# Antibody Fv variants against a bacterial DUF6974 domain-containing protein

Target, a bacterial DUF6974 domain-containing protein: MPKPENLLMSYIVCDMLSKSDQTVAHDAWVYIIEEMSDRFKSAGATRQTVSQIWNREGTFKLGFMWEYKDEKAFVQCQSLFREAEVEFQKRTGIAWKITPTRGIVLTDMRF

Starting Fv, numbered sequentially along each chain: VH: QVQLQESGPGLVKPSQTLSLTCSFSGFSLDTDDYGLGWIRQPSGKGLEWLAHIYFMDVTYYNPSLKSRLTISKDTSKNQVSLKITSVTAADTAVYFCARQDVDTVILDSWGQGTLVTVSS VL: DIQMTQSTSSLSASVGDRVTITCRASQSIRGLVNWYQQKPGKAVKLLIYWANRLHSGVPSRFSGSGSGTDYTLTISSLQQEDFATYFCQQIYSGPTTFGQGTKLEIK

Predicted complex (target, then binder):
């Protein structure tokens, strides 16, 4: 019988002051993560999705979904994530409010 | 009101196993918010990281000492233990436990340390 | 492993002095450095994290700066309670490592 696979996911919403900041932040973050992608993969990050949250009128938000192989991978990636944030601040000067939430995957269904 | 306190044997003979305990209060190791680590300092020298333990018993060890180290936790007692096997005089040091904020990767609370001397 | 070097092991200063303590990494660590204060018989305290961010409750006379391989901790006007040993720590890669420490002594 296959053993259950546990994934840890991080759900991050970032608030920005303007549409311009939202665009700059998205482009810079994607560039930084692409530069670091082999290191994130080696540490056990498996996926990142970046989305523009558009069903909240009058706000400028990015949503980030991070998937990790397991809890160990999540811990290993924290220094990498902090490096990416330091580089992001250096490149953009954008102060953004990060609200992370994390969960252990209980069910993973594909349709 | 975060508190951490190390306890240990004070004196250990060469080749024996050194056992250390960190008793803590004001936080939990049952969630992914915090980890707990051991750091040592030989007299007049710098700090050397030994091991960390996190929720779900995720552990990391300093590669240079890995074969001699075991870190474990007892969450019912709010305690973390470190064992170092086959000690020598090089293991004489002050031993600290410290809480790590997992998100920021900082050691934001430390114990006062406990001296362990390895001597014949 | 990344080596952290504090080239000055001991530094003498007077109350009111501006003091700078340096730390060099064996490779670029991109700002992932923390600074700690150690006094005998007391718990080690975090001062600065991620090179230049002041930890909550730390007096504003402490500041950090640097990039790449070279980082500094500055005390703008030394107080009586600042005589201690100061360590840097890299959190960038591999096992976390510390500098050897710089002891700040009264002149």
């Amino acid at each position: 019988m296959p053993k259950p696979e546990n994934l840890l996911m991080s759900y991050i919403v970032c608030d920005m002051l303007s549409k311009s900041d939202q665009t700059v932040a998205h482009d810079a973050w994607v560039y930084i993560i692409e530069e670091m992608s082999d290191r994130f993969k080696s540490a056990g990050a498996t996926r990142q999705t970046v989305s523009q949250i558009w069903n909240r009128e009058g706000t400028f938000k990015l949503g980030f979904m991070w998937e990790y192989k397991d809890e160990k991978a999540f811990v290993q990636c924290q220094s990498l994530f902090r490096e990416a944030e330091v580089e992001f601040q250096k490149r953009t000067g954008i102060a953004w409010k990060i609200t992370p939430t994390r969960g252990i995957v209980l069910t993973d269904m594909r349709f | 009101q975060v508190q951490l306190q190390e306890s240990g044997p004070g004196l250990v003979k060469p080749s024996q196993t050194l056992s250390l305990t960190c008793s803590f209060s004001g936080f939990s190791l049952d969630t992914d918010d915090y980890g707990l680590g051991w750091i040592r300092q030989p007299s007049g020298k710098g700090l050397e990281w030994l091991a960390h333990i996190y929720f779900m018993d995720v552990t990391y060890y300093n590669p240079s000492l890995k074969s001699r180290l075991t870190i474990s936790k007892d969450t019912s007692k709010n305690q973390v233990s470190l064992k170092i096997t086959s000690v020598t005089a090089a293991d004489t040091a002050v031993y600290f436990c410290a809480r790590q904020d997992v998100d920021t990767v900082i050691l934001d609370s430390w114990g006062q340390g406990t001296l362990v001397t390895v001597s014949s | 492993d990344i080596q952290m070097t504090q080239s000055t092991s001991s530094l003498s200063a007077s109350v009111g002095d501006r003091v700078t303590i340096t730390c060099r990494a064996s490779q670029s660590i991109r700002g992932l450095v923390n600074w700690y204060q150690q006094k005998p018989g007391k718990a080690v305290k975090l001062l600065i994290y991620w090179a230049n961010r002041l930890h909550s409750g730390v007096p504003s006379r402490f500041s950090g700066s640097g990039s790449g391989t070279d980082y500094t901790l500055t005390i703008s006007s030394l107080q009586q309670e600042d005589f201690a040993t100061y360590f840097c720590q890299q959190i960038y890669s591999g096992p976390t490592t510390f500098g050897q420490g710089t002891k700040l002594e009264i002149k």

All structures and binding effects described here are computed, not measured.

## 1. Heavy V102N

Heavy Val102 in CDR-H3 rests against target Phe74. With V102N, the variant is expected to be a far weaker binder than the starting design, which remains the baseline. No reliable binding arrangement emerges, perhaps because a polar amide is costly to bury beside the aromatic ring.

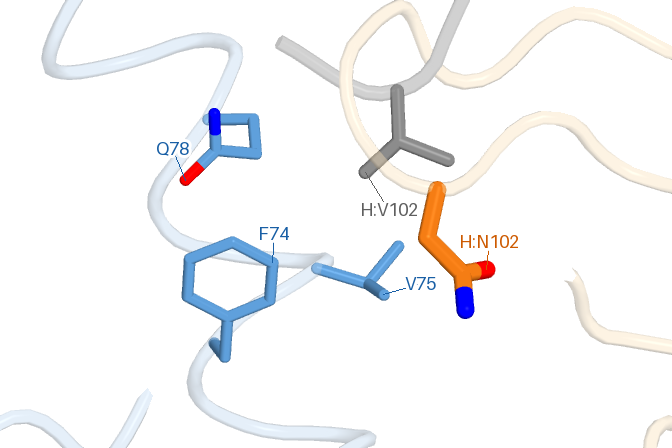
Heavy V102N near target Phe74, Val75 and Gln78, with the old side chain gray, the new one orange and target residues blue. These views use one predicted model apiece and draw its polar contacts as dashes; the text goes by what most predictions agree on, which may be fewer bonds.

## 2. Heavy Y60F

Heavy Tyr60 in CDR-H2 contacts target Lys72, Val75 and Gln76 and hydrogen-bonds to the Lys72 backbone. Y60F is expected to give a stronger binder and becomes the baseline. Phenylalanine keeps the packing without the hydrogen bond, suggesting that the hydroxyl does not repay the cost of leaving water.

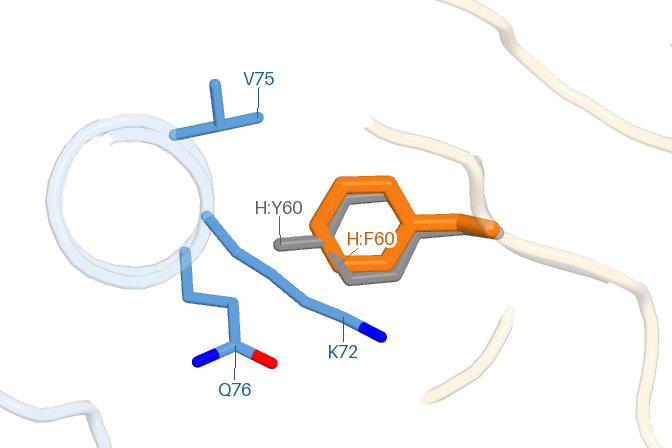
Heavy Y60F with target Lys72, Val75 and Gln76.

## 3. Light Y92T

Light Tyr92 in CDR-L3 lies against target Arg39 and Glu83, hydrogen-bonding to the arginine. Expected binding is about the same with Y92T, and the baseline stays. Threonine trades those contacts for a backbone hydrogen bond to target Ser79, which may compensate.

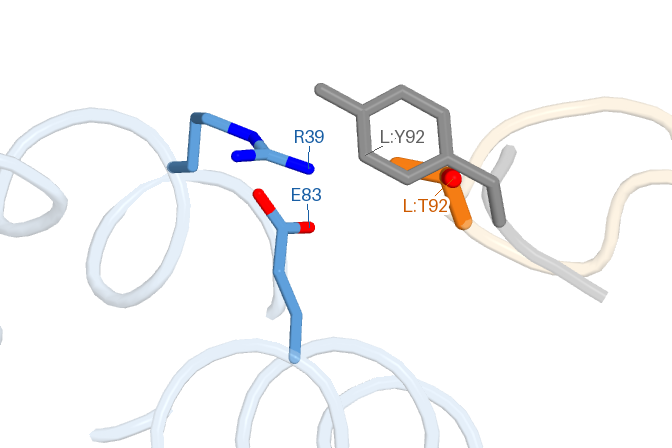
Light Y92T with target Arg39 and Glu83.

## 4. Heavy D32E and F60E

Heavy Asp32 in CDR-H1 forms a salt bridge with target Arg102, while heavy Phe60 covers target Lys72, Val75 and Gln76. The variant with glutamate at both sites is expected to be a weaker binder and is dropped.

Heavy Glu32 contacts target Phe74 and Arg102 without the salt bridge, heavy Glu60 only grazes the target, and light Tyr92 loses target Arg39. Either edit could be responsible, through lost charge pairing or lost ring packing.

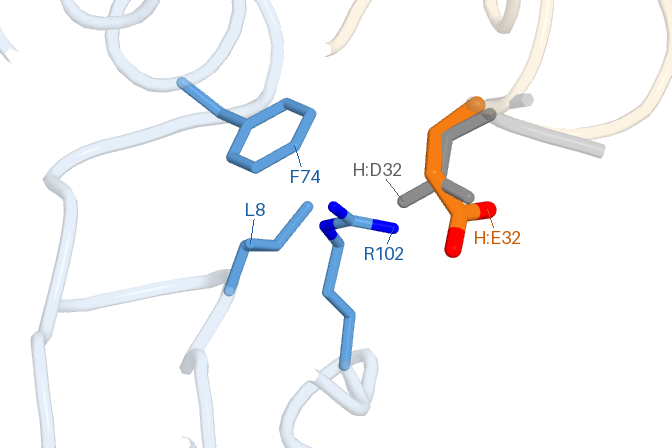
Heavy D32E with target Leu8, Phe74 and Arg102.

## 5. Heavy M56H and light L32Y

Heavy Met56 in CDR-H2 touches target Glu71, and light Leu32 in CDR-L1 sits against target Arg82 and Glu83. A far weaker binder is expected from this pair, so the baseline holds. The complex cannot be modelled with confidence. Tyrosine may crowd the target helix, but this variant alone cannot separate the edits.

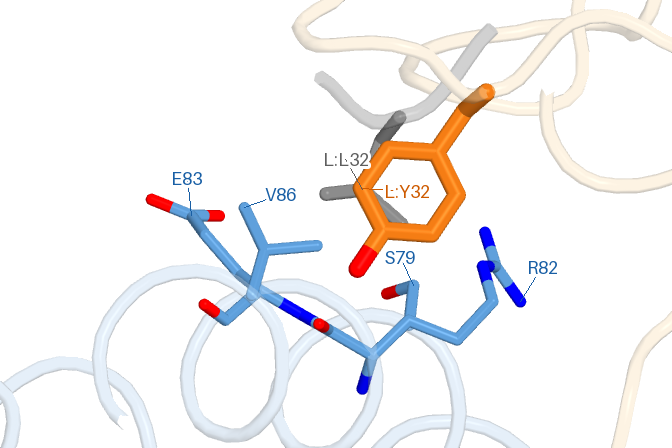
Light L32Y with target Ser79, Arg82, Glu83 and Val86.

## 6. Light R30E

Light Arg30 in CDR-L1 forms salt bridges with target Glu83 and Glu87, despite lying near target Arg39. The charge reversal is expected to make a weaker binder and is not kept. Glutamate still touches Glu83, but both bridges disappear and it faces a like charge in Glu87. That probably outweighs any relief of repulsion from Arg39.

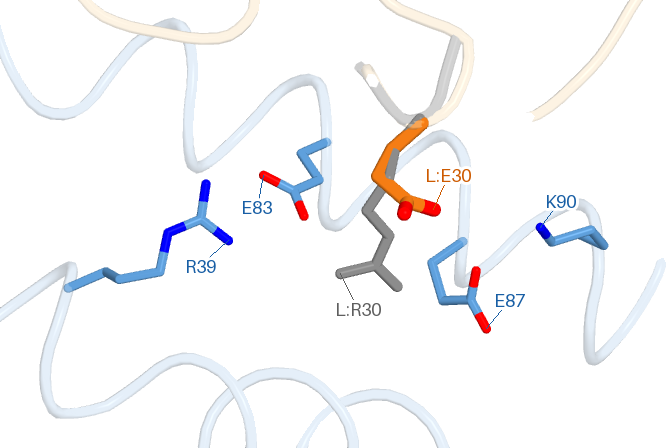
Light R30E with target Arg39, Glu83, Glu87 and Lys90.

## 7. Heavy Y54I and T104F

Heavy Tyr54 in CDR-H2 leans on target Val75, and heavy Thr104 in CDR-H3 just brushes target Arg82. Together the edits are expected to yield a weaker binder, and neither is retained.

Both new residues keep those contacts, but heavy Val58 loses target Glu71, heavy Phe60 loses target Gln76, and light Arg30 is no longer near target Arg39. The fit may have shifted, through either edit or both.

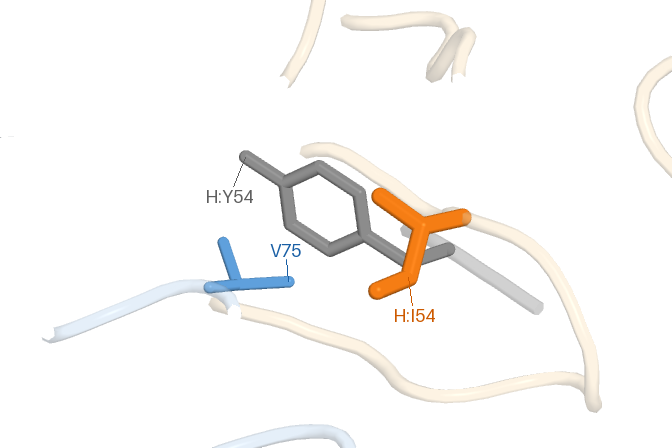
Heavy Y54I with target Val75.

## 8. Light I91N

Light Ile91 in CDR-L3 makes a backbone hydrogen bond to target Ser79. The I91N variant is expected to be a weaker binder, so isoleucine stays. The bond persists, leaving the result unexplained by the contacts, though the nonpolar side chain may help support the loop.

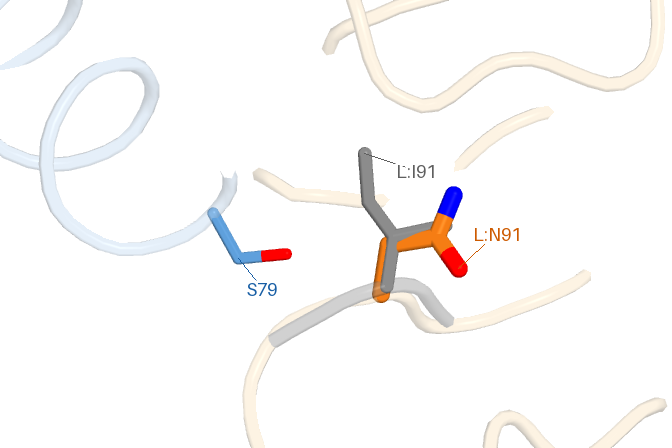
Light I91N with target Ser79.

## 9. Light L32Y

Light Leu32, against target Arg82 and Glu83, now changes to tyrosine on its own. This variant is expected to be a far weaker binder and is discarded. Again there is no dependable pose, possibly because the ring does not fit. L32Y is therefore enough to account for variant 5.

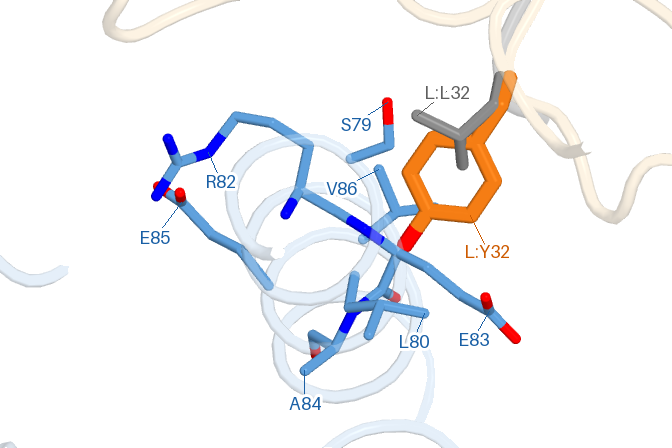
Light L32Y laid onto the earlier design's pose, with target residues including Ser79, Arg82, Glu83 and Val86.

## 10. Heavy F60W

Heavy Phe60 spans target Lys72, Val75 and Gln76. A weaker binder is expected with F60W, and phenylalanine remains. Tryptophan reaches Lys72 and Gln76 but loses Val75. Taken with the tyrosine and glutamate results, this suggests that a compact, nonpolar ring suits this stretch of helix.

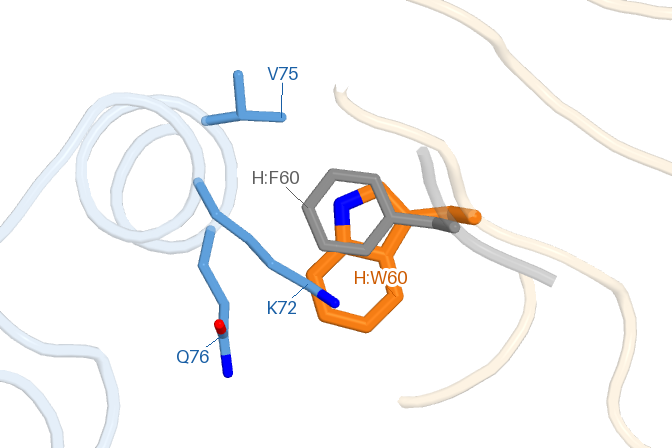
Heavy F60W with target Lys72, Val75 and Gln76.

## 11. Heavy D103M

Heavy Asp103 in CDR-H3 has a salt bridge with target Arg102 and a backbone hydrogen bond to target Arg82. The D103M variant is expected to be a comparable binder and is not adopted. Methionine keeps the backbone bond and meets target Pro100, while heavy Asp33 takes over the bridge to Arg102, plausibly offsetting the lost charge.

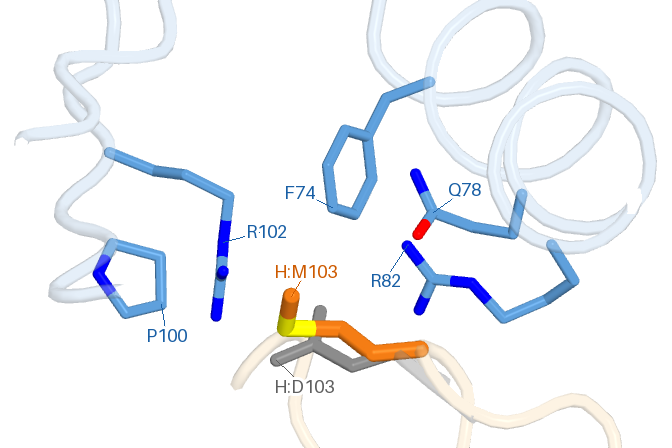
Heavy D103M with target Phe74, Gln78, Arg82, Pro100 and Arg102.

## 12. Light W50Q

In the baseline, light Trp50 in CDR-L2 lies against target Arg82. W50Q leaves expected binding essentially unchanged and is not carried forward. Glutamine contacts target Val86 instead, so the large ring appears dispensable.

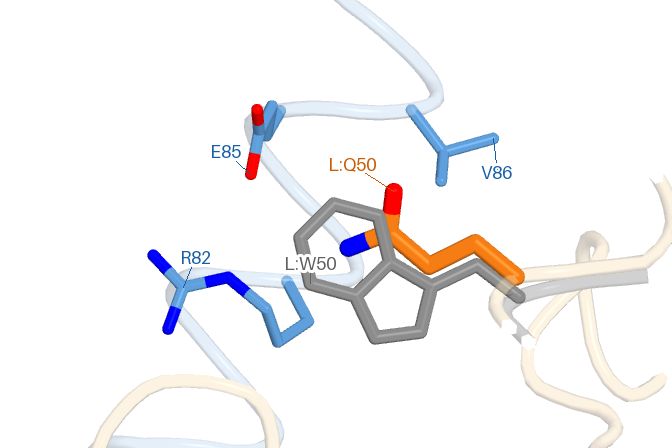
Light W50Q with target Arg82, Glu85 and Val86.

## 13. Heavy Y54L

Y54L replaces the heavy-chain tyrosine resting on target Val75. The result is expected to be a weaker binder, leaving the baseline in place. Leucine also touches Val75, so the contacts offer no explanation. As with isoleucine in variant 7, a branched side chain may be a poor substitute for a flat ring.

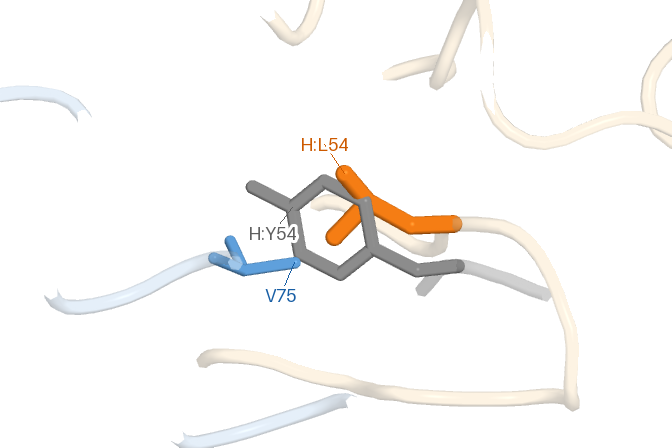
Heavy Y54L with target Val75.

## 14. Heavy M56H and T104K

Heavy Met56 contacts target Glu71, while heavy Thr104 scarcely reaches target Arg82. This variant is expected to be a stronger binder, and both edits join heavy Y60F in the baseline.

Heavy His56 hydrogen-bonds to Glu71, whereas heavy Lys104 stays at the fringe of Arg82. A polar partner for the carboxylate is a plausible cause, but neither edit is tested alone, so the lysine may also contribute.

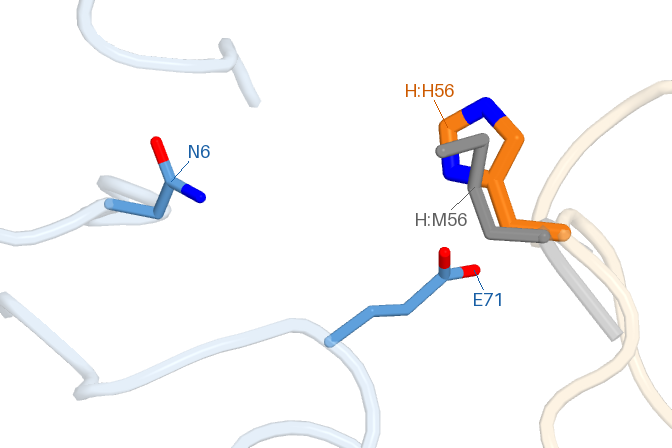
Heavy M56H with target Asn6 and Glu71.

## 15. Heavy T59Q

Heavy Thr59 in CDR-H2 makes only glancing contact with target Lys72. Neither a stronger nor a weaker binder is expected from T59Q, and threonine stays. Glutamine finds no lasting target contact, consistent with a peripheral position. Elsewhere, heavy His56 gains packing against target Glu71, and light Tyr92 loses its packing against target Arg39.

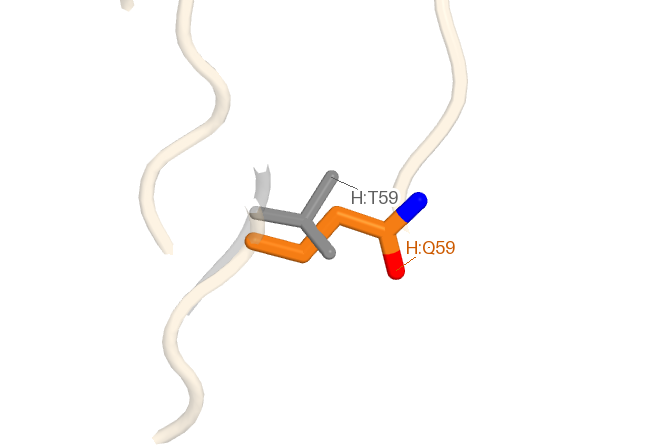
Heavy T59Q, with no target residue near enough to draw.

## 16. Heavy F55Y and D103Y

Heavy Phe55 in CDR-H2 rests on target Glu71, and heavy Asp103 bonds with target Arg82 and Arg102. With tyrosine at both positions, the Fv is expected to be a weaker binder, and the pair is dropped.

Heavy Tyr55 hardly reaches Glu71, though heavy His56 gains packing there. Heavy Tyr103 keeps the backbone bond to Arg82 and replaces the Arg102 salt bridge with a hydrogen bond and packing. Since D103M is tolerated, lost charge alone is an unlikely cause. Looser contact at position 55 or bulk at 103 could matter.

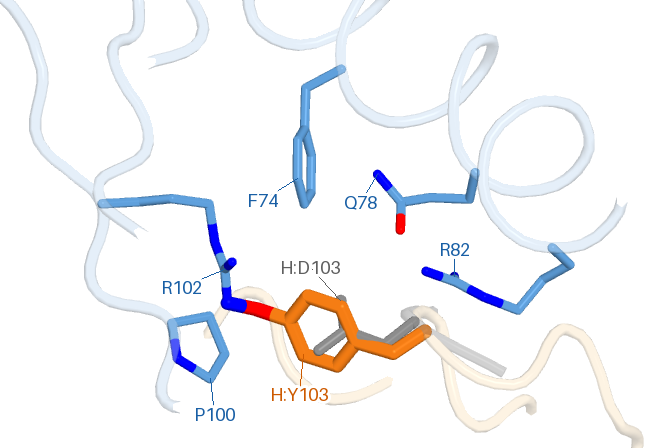
Heavy D103Y with target Phe74, Gln78, Arg82, Pro100 and Arg102.

## 17. Light L32N

Light Leu32 now contacts target Ser79, Arg82 and Glu83. L32N is expected to produce a far weaker binder and is rejected. The Fv cannot be reliably placed on the target. With both a small amide and a large ring faring badly, the site seems to need leucine's shape and nonpolar character.

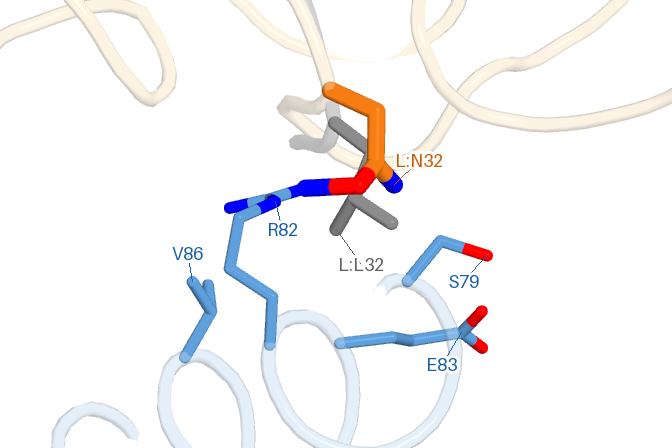
Light L32N with target Ser79, Arg82, Glu83 and Val86.

## 18. Light W50E

Light Trp50, still against target Arg82, changes to glutamate. A stronger binder is expected, and W50E enters the baseline.

Light Glu50 forms a salt bridge with Arg82 and touches target Val86. Heavy His56 and Val102 gain packing against target Glu71 and Phe74, respectively, while light Tyr92 loses target Arg39. Because similarly sized but neutral glutamine makes little difference in variant 12, the charge is the likely source of the gain.

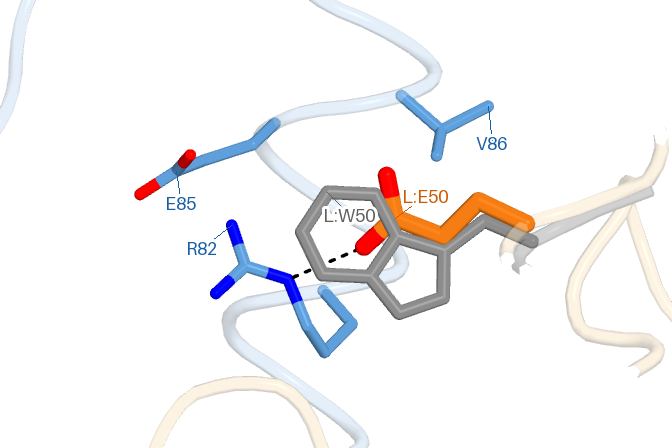
Light W50E with target Arg82, Glu85 and Val86.

## Final design and what the predictions favor

The best design carries heavy M56H, Y60F and T104K and light W50E. It is expected to be a far stronger binder than the start, and its interface is modelled with confidence.

Final Fv: VH: QVQLQESGPGLVKPSQTLSLTCSFSGFSLDTDDYGLGWIRQPSGKGLEWLAHIYFHDVTFYNPSLKSRLTISKDTSKNQVSLKITSVTAADTAVYFCARQDVDKVILDSWGQGTLVTVSS VL: DIQMTQSTSSLSASVGDRVTITCRASQSIRGLVNWYQQKPGKAVKLLIYEANRLHSGVPSRFSGSGSGTDYTLTISSLQQEDFATYFCQQIYSGPTTFGQGTKLEIK

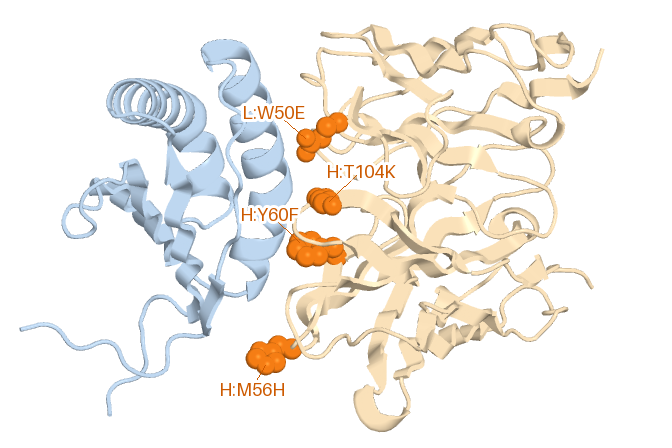
The whole final complex, with the target pale blue, the binder pale orange and side chains that differ from the start as orange spheres.

Along the target helix from Glu71 to Gln76, the predictions favor close-fitting heavy-chain residues: Phe60 and Tyr54 as rings over target Val75, and nonpolar Val102 against target Phe74. Heavy His56, hydrogen-bonded to target Glu71, is favored together with heavy Lys104.

On the light chain, they favor nonpolar Leu32 and Ile91, along with complementary charges: Arg30 facing target Glu83 and Glu87, and Glu50 facing target Arg82. Heavy Asp32 and Asp103 pair with target Arg102, although methionine can stand in at 103. Heavy position 59 and light position 92 also tolerate the edits tried.

The predictions disfavor asparagine at heavy 102 or light 32 and 91, a bulky ring at light 32, tryptophan at heavy 60, branched aliphatic side chains at heavy 54, and a negative charge at light 30.